# Substitutions in a minibinder against a DUF493 protein

The target was a DUF493 domain-containing protein from the FCB group.

Target sequence: MQLDPNSTKDFFMIEGPSEIEYPCLWNFKIIGREEEHMRRAIAKIVGNSDYTLTFSNQSRHGKYRSLNLDMVVLDESHRLNIYEALRHHRSIQIVL

Starting binder: SELRRLGRAFYENGDPEARRLFRRALRRMMREQFRRARRDARRLGMSREDFAALTDGAAERFLRQLASRFKNRRMRRAARLLLSQ

Computed backbone of the complex, before any changes:
């Protein structure tokens, strides 16, 4: 019998993506307040991997903006690690 | 998996019930993918309109990524067929 209080953290990105063939090109939608701070955070998190980062949209009053991050993810752990690093960075408010 | 079974029945047999259930399962996956982001947006006090604008196209892109990236060939074909409609 397995008693793991951490099992709840597995429900985030797991369903469906387990059927994905890696490596693959993946898009993350990144939302935050200050575009240059977001771009610096993304560069630090992605590191030396190739990626593209393009402007997507902004909120009606300009408080938030979204960027598209396209990068090759090597496996599910890599994708989830990038997702979590982005999500927890103070310059990034929401990640899809 | 159940998703794979439904996709196969839809793609290979044209089963309308399998089509409906496969579409429903893909939409559920999309909603689960977005659930945390919606929770975070609510925590920030972000309006639904702003969230929709900031994430415009993201749901469609997520589904297209699944359709091109599924390991199983039949699942890829089934998903592409649904998205072409």
């Amino acid at each position: 019998m397995q008693l793991d209080p951490n099992s709840t953290k597995d429900f985030f990105m797991i369903e469906g993506p387990s059927e994905i063939e890696y490596p693959c090109l993946w898009n993350f939608k990144i939302i935050g307040r200050e575009e240059e701070h977001m771009r610096r955070a993304i560069a630090k998190i992605v590191g030396n991997s190739d990626y593209t980062l393009t402007f997507s949209n902004q909120s009606r009053h300009g408080k938030y903006r979204s960027l598209n991050l396209d990068m090759v993810v090597l496996d599910e752990s890599h994708r989830l690690n990038i997702y979590e690093a982005l999500r927890h960075h103070r310059s990034i408010q929401i990640v899809l | 998996s159940e998703l794979r079974r439904l996709g196969r029945a839809f793609y290979e047999n044209g089963d309308p019930e399998a089509r409906r259930l496969f579409r429903r399962a893909l939409r559920r996956m999309m909603r689960e993918q977005f659930r945390r982001a919606r929770r975070d947006a609510r925590r920030l006090g972000m309006s639904r309109e702003d969230f929709a604008a900031l994430t415009d196209g993201a749901a469609e892109r997520f589904l297209r990524q699944l359709a091109s990236r599924f390991k199983n060939r039949r699942m890829r074909r089934a998903a592409r067929l649904l998205l072409s409609q």

All structures and binding effects reported here were computed, and none was measured.

## 1. D56E/R61S

Binder loop residue D56 grazed target K29, and R61 in helix 4 lay against target N27. Taken together, the substitutions were predicted to be binding-neutral, and the starting design remained the incumbent. E56 hydrogen-bonded to target N57 and, through its backbone, to target K29, possibly offsetting S61's loss of contact.

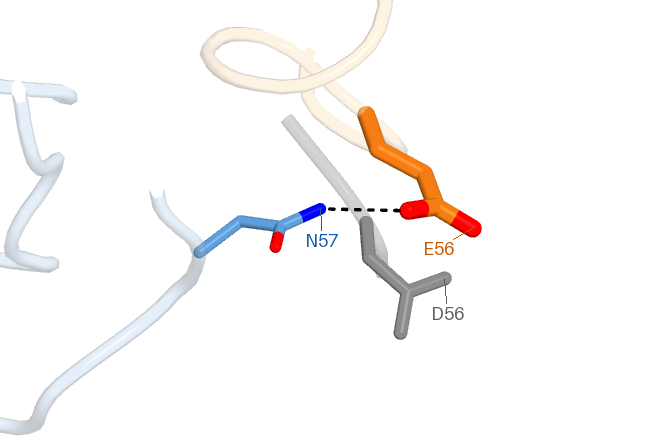
D56E near target N57, with the old side chain gray, the new one orange and target residues blue. Dashes in these pictures mark polar contacts in a single prediction; some don't hold up in repeat predictions, and the text doesn't count them.

## 2. Q33L/T55V

Binder Q33 in helix 2 brushed target L96, and T55 in helix 3 rested on it. In the model, the pair appeared neutral and was not retained. V55 kept its contact and L33 met target F12 and L96, but lost salt bridges to target E84 and R60 may have cancelled the nonpolar gain.

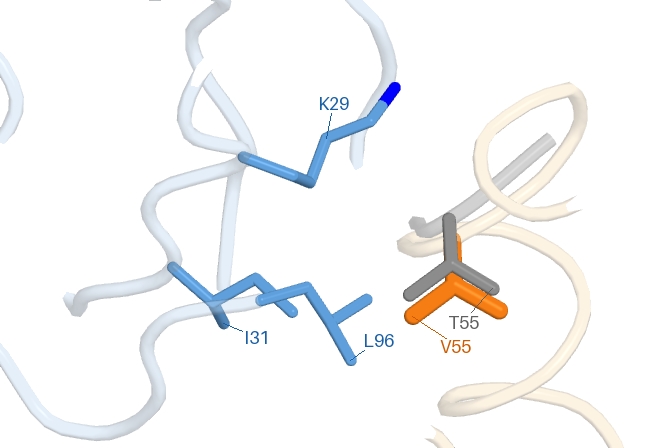
T55V with target K29, I31 and L96.

## 3. D56A/L66I

Binder D56 lay at the edge of target K29, and L66 in helix 4 contacted target I20. The mutant's predicted affinity was maintained, leaving the incumbent unchanged. A56 made only glancing contacts, while I66 reached target I20 and W26, suggesting that either aliphatic isomer suited this patch.

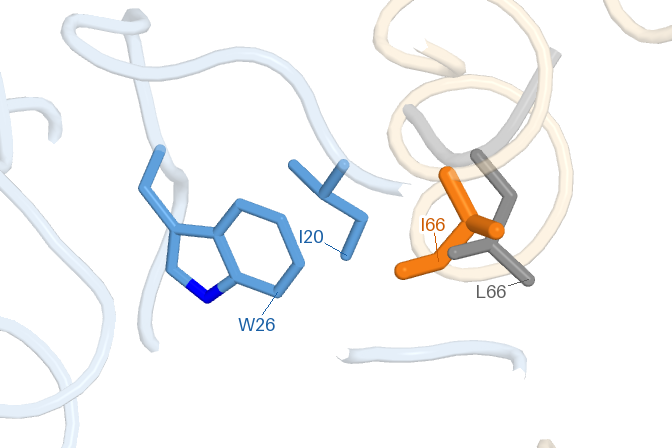
L66I with target I20 and W26.

## 4. A37W/A53Q

Binder A37 in helix 2 sat against target L96, and the backbone of A53 in helix 3 hydrogen-bonded to target N57. Jointly, the substitutions were predicted to disfavor binding and were discarded. W37 and Q53 added hydrogen bonds to the backbone of target V95 and Q58, respectively. However, the binder shifted, losing its F34 contact and salt bridges to target E19 and E84, perhaps to accommodate the added bulk.

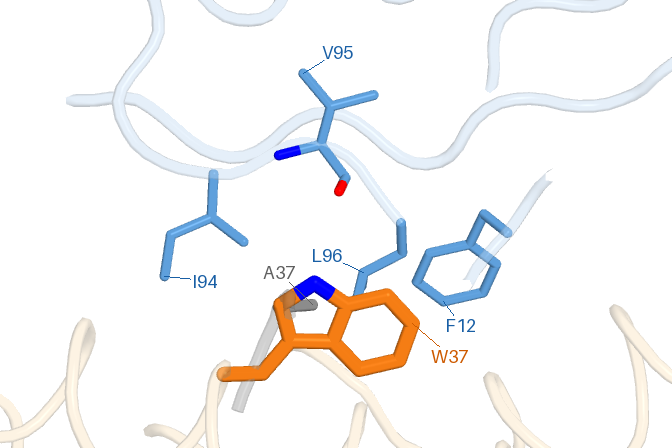
A37W with target F12, I94, V95 and L96.

## 5. R36Y/R39Y

Binder R36 and R39, in helix 2, both lay near the like-charged target R87; R36 also formed a salt bridge with target E84. Computationally, the pair appeared neutral and was set aside. Y36 leaned on target R87, and Y39 made no lasting contact. Reduced repulsion may have balanced the lost bridge.

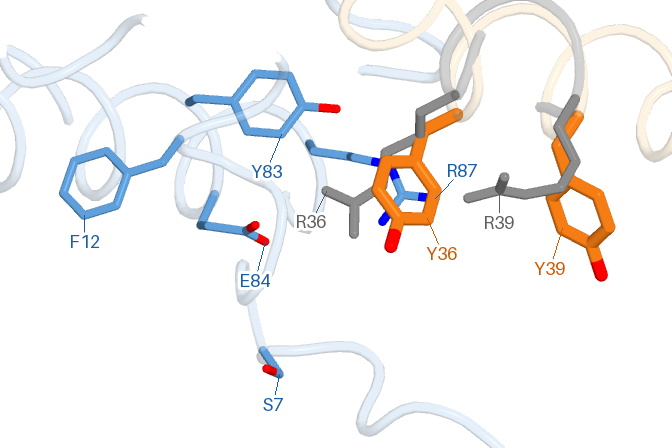
R36Y/R39Y with target S7, F12, Y83, E84 and R87.

## 6. R39K/A41S

In helix 2, binder R39 was close to target R87 and A41 skimmed target I94. Predicted affinity held level, and the incumbent stayed. K39 had no persistent partner and S41 remained marginal, consistent with both positions being peripheral.

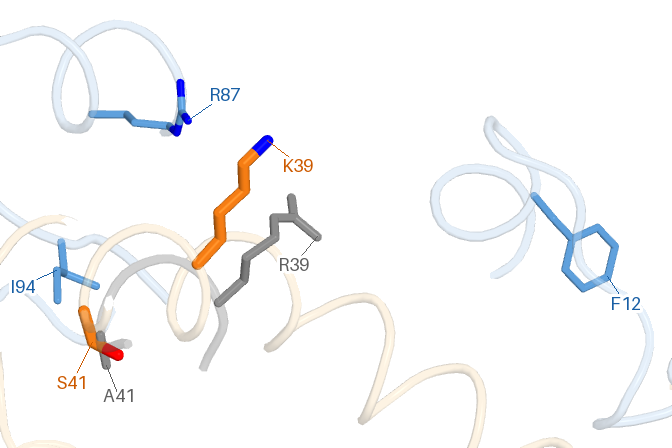
R39K/A41S with target F12, R87 and I94.

## 7. Y11I/R61T

Binder Y11 in helix 1 had no regular target contact, whereas R61 touched target N27. Taken together, the substitutions were predicted to favor binding, and this mutant became the incumbent. I11 stayed off the interface, T61 kept the contact, and the salt bridge to target E84 disappeared. The contacts did not explain the gain, and neither substitution was tested alone.

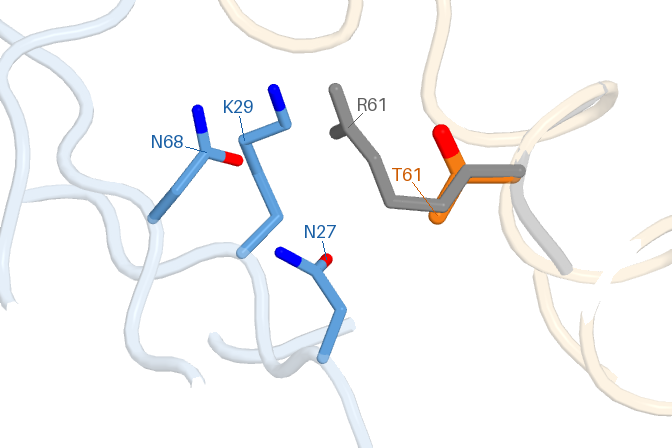
R61T with target N27, K29 and N68.

## 8. M29Y/Q65Y

Binder M29 in helix 2 grazed target G16. Q65 in helix 4 contacted target W26 and hydrogen-bonded to the backbone of target N27. In the model, the pair appeared to compromise binding and was dropped. Y29 met target M13, and Y65 reached target L25 and D70 but gave up the backbone bond. That loss, or binder R28 and M75 losing their contacts, may have outweighed the additions.

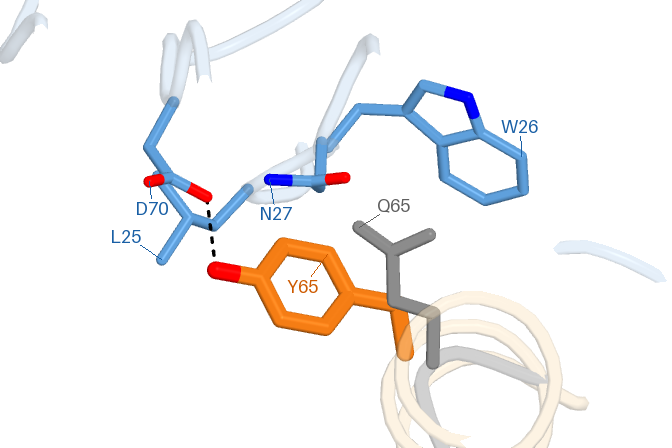
Q65Y with target L25, W26, N27 and D70.

## 9. R39D/F70R

Binder R39 now lacked a stable partner, and loop residue F70 lay against target E19. The mutant's predicted affinity decreased, so the incumbent stood. Neither new residue engaged the target, and the binder moved, breaking the backbone bond between its R69 and target E21. The phenylalanine may have steadied this loop, though D39 could also have contributed.

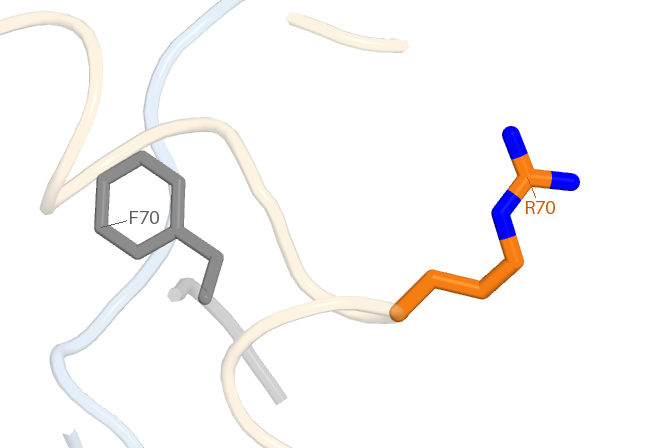
F70R, with the old binder overlaid on the new pose and no target residue close enough to draw.

## 10. A37N/A53Q

Binder A37 adjoined target L96, and A53 made its backbone bond to target N57. In combination, the substitutions were predicted to disfavor binding strongly and were rejected. N37 pressed against target I94 and L96, and Q53 again bonded to target Q58. A polar amide probably suited that hydrophobic patch poorly, although A53Q, shared with mutant 4, could also have been costly.

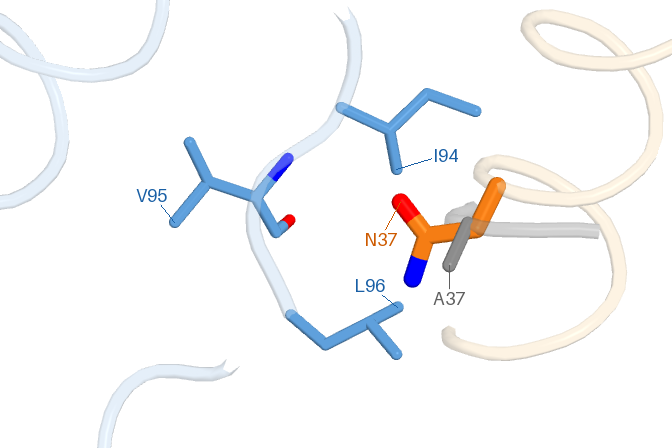
A37N with target I94, V95 and L96.

## 11. R28V/M75N

Binder R28 in helix 2 touched target F12, and M75 in helix 5 touched target E19. The pair appeared neutral in the predictions and was not kept. V28 met target K9 instead, N75 largely withdrew, and the salt bridge to target R60 was lost. Binder A25 and K71 gained contacts with target F12 and S18, respectively, which may have compensated.

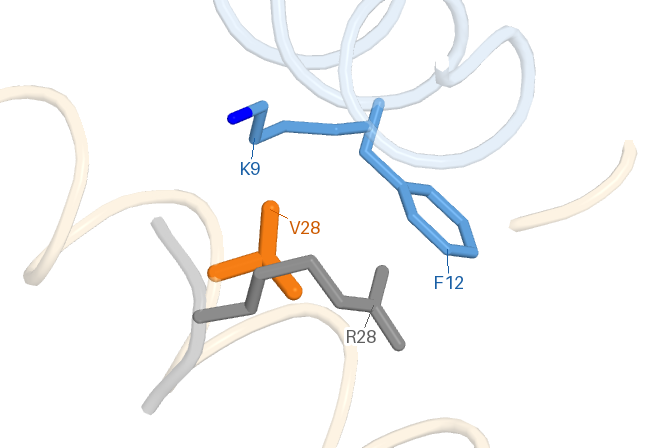
R28V with target K9 and F12.

## 12. R69Y/K71R

Binder R69 in helix 4 contacted target C24 and hydrogen-bonded to the backbone of target E21 and L25. Loop residue K71 lay along target E19, I20 and E21. Predicted affinity increased, making this mutant the incumbent. Y69 preserved the bonds and added packing against target L25, while R71 retained only a backbone bond to target E19. The ring's fit was a plausible cause, but was not isolated.

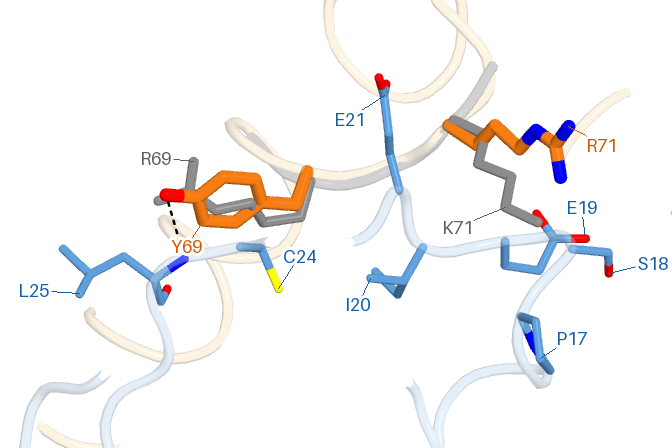
R69Y/K71R with target P17 through E21, C24 and L25.

## 13. A59M/R71K

Binder A59 in helix 4 made no sustained target contact, and R71 was backbone-bonded to target E19. Together, the substitutions were predicted to disfavor binding and were not adopted. M59 found no partner, while K71 regained its packing and hydrogen-bonded to target S18. These added contacts left the decline unexplained.

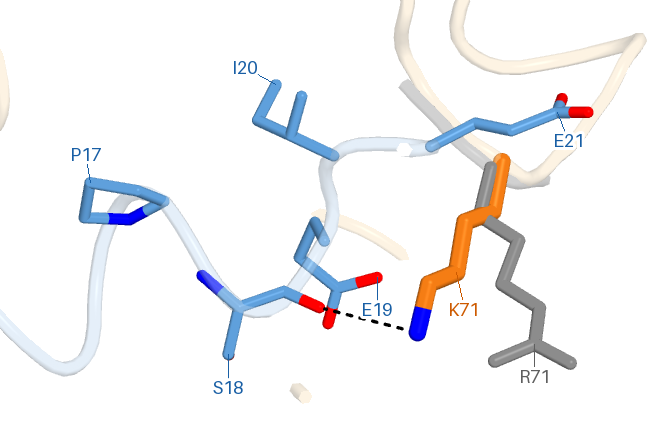
R71K with target P17 through E21.

## 14. F22Y/R73P

Neither binder F22 in helix 2 nor R73 in helix 5 consistently touched the target. In the model, the pair appeared to compromise binding and was discarded. The new residues also stayed clear, so the cost may have been internal, since proline restricts the backbone and tyrosine adds a polar hydroxyl.

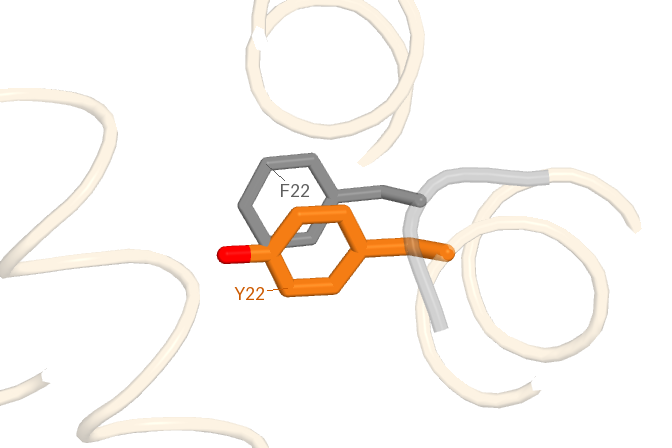
F22Y, with no target residue close enough to draw.

## 15. Q33G/R71K

Binder Q33 brushed target F12 and M13, and R71 held its backbone bond to target E19. Predicted affinity fell, and the incumbent remained. G33 only grazed target F12, and K71 made the same contacts as in mutant 13. Glycine may have destabilized helix 2, but the repeated decline also hinted that arginine suited position 71 better.

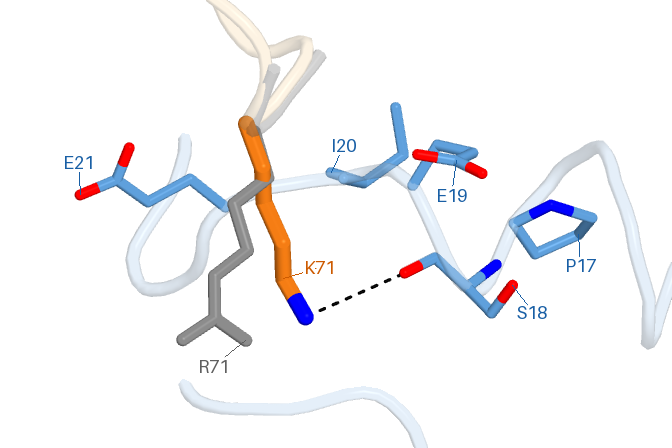
R71K with target P17, S18, E19, I20 and E21.

## 16. A53R/D56G

Binder A53 and D56 made backbone hydrogen bonds to target N57 and K29, respectively. Taken together, the substitutions were predicted to weaken binding sharply and were rejected. R53 reached target Q58 and R60, G56 lost its bond, and the binder shifted, breaking the hydrogen bonds of its Y69. Arginine beside a like charge, a looser loop, or both may have been responsible.

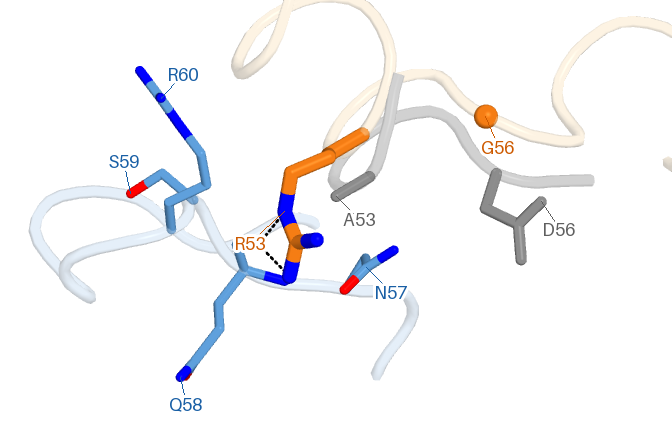
A53R/D56G with target N57, Q58, S59 and R60.

## 17. F22Y/A59M

Binder F22 and A59 both lay away from the interface. Computationally, the pair appeared to compromise binding and was dropped. Neither replacement reached the target, yet binder E32 and F62 lost contact with target F12 and W26, respectively. With mutants 13 and 14, this suggested disturbed packing within the binder.

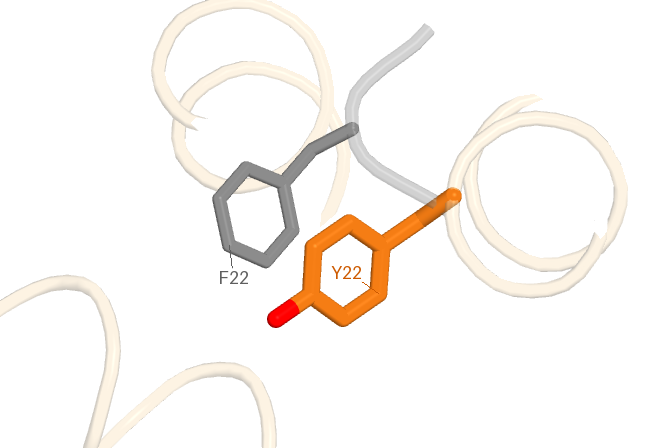
F22Y, with no target residue within drawing range.

## 18. R36L/L54Q

Binder R36 rested on target R87, while L54 in helix 3 nestled among target I31, Q58, S59, Y64, R65 and S66. Predicted affinity dropped steeply, and the incumbent stood. L36 made only faint contacts. Q54 hydrogen-bonded to target S66 but left Q58 and S59, and binder D50 lost contacts nearby. Because position 36 had tolerated tyrosine, a polar group in the leucine's pocket was the likelier cause.

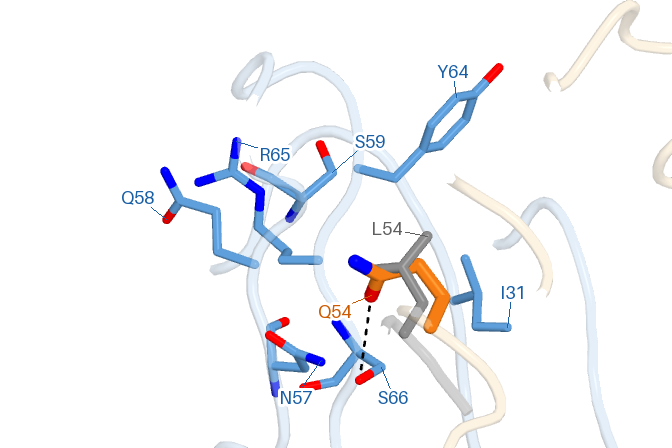
L54Q with target I31, N57, Q58, S59, Y64, R65 and S66.

## 19. R39K/D56L

Binder R39 had no steady partner, and D56 was backbone-bonded to target K29. As a pair, the substitutions were predicted to disfavor binding and were not retained. K39 stayed unengaged and L56 kept the bond, so contacts offered no explanation. R39K had been tolerated earlier, which tentatively implicated the leucine.

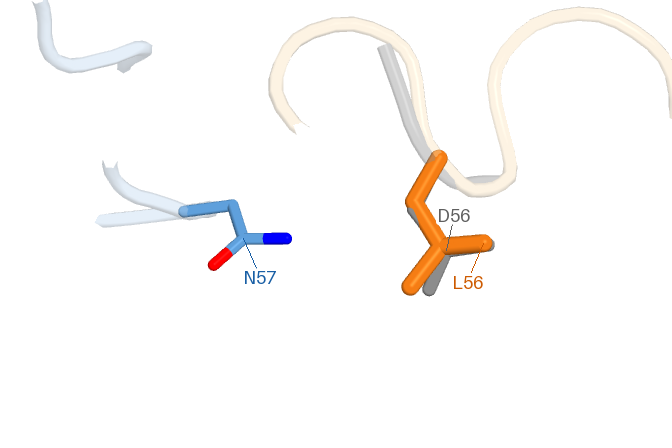
D56L with target N57.

## Final design and target preferences

The best design was mutant 12, which carried Y11I/R61T/R69Y/K71R. It was predicted to bind better than the start, with a confidently modelled interface.

Final binder: SELRRLGRAFIENGDPEARRLFRRALRRMMREQFRRARRDARRLGMSREDFAALTDGAAETFLRQLASYFRNRRMRRAARLLLSQ

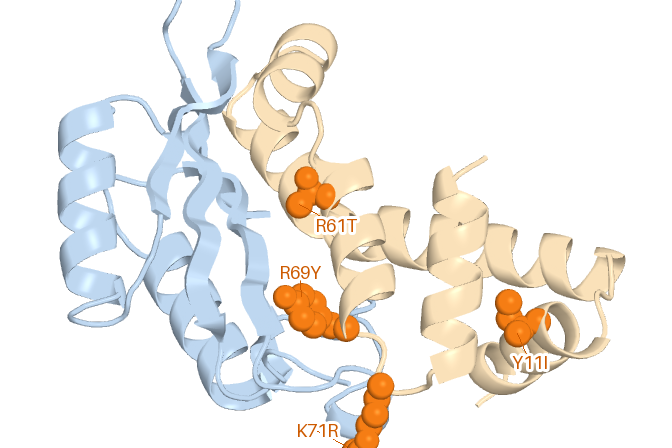
The final complex, with the target pale blue, the binder pale orange and side chains that differ from the start as orange spheres.

The predictions favored leucine at binder position 54, in the pocket around target I31 and Y64, and nonpolar side chains at 34, 37, 44 and 46 against target I94 and L96. They also favored alanine at 37 and 53 over the larger residues tried. Along target E19 to N27, the preferred set was binder T61, F62, Q65, Y69, F70 and R71, combining aromatic packing with hydrogen bonds to the target backbone. Binder R4 and D50 supplied salt bridges to target E19 and R60, while positions 28, 36, 39 and 75 appeared more permissive.

Because substitutions came in pairs, individual assignments remained inferences. The predictions argued against polar groups at the hydrophobic sites, glycine or proline in helices, glycine or leucine at 56, and enlarging binder residues 22 and 59. Extra contacts often failed to improve predicted binding, and every mutant that shifted the binder fared worse.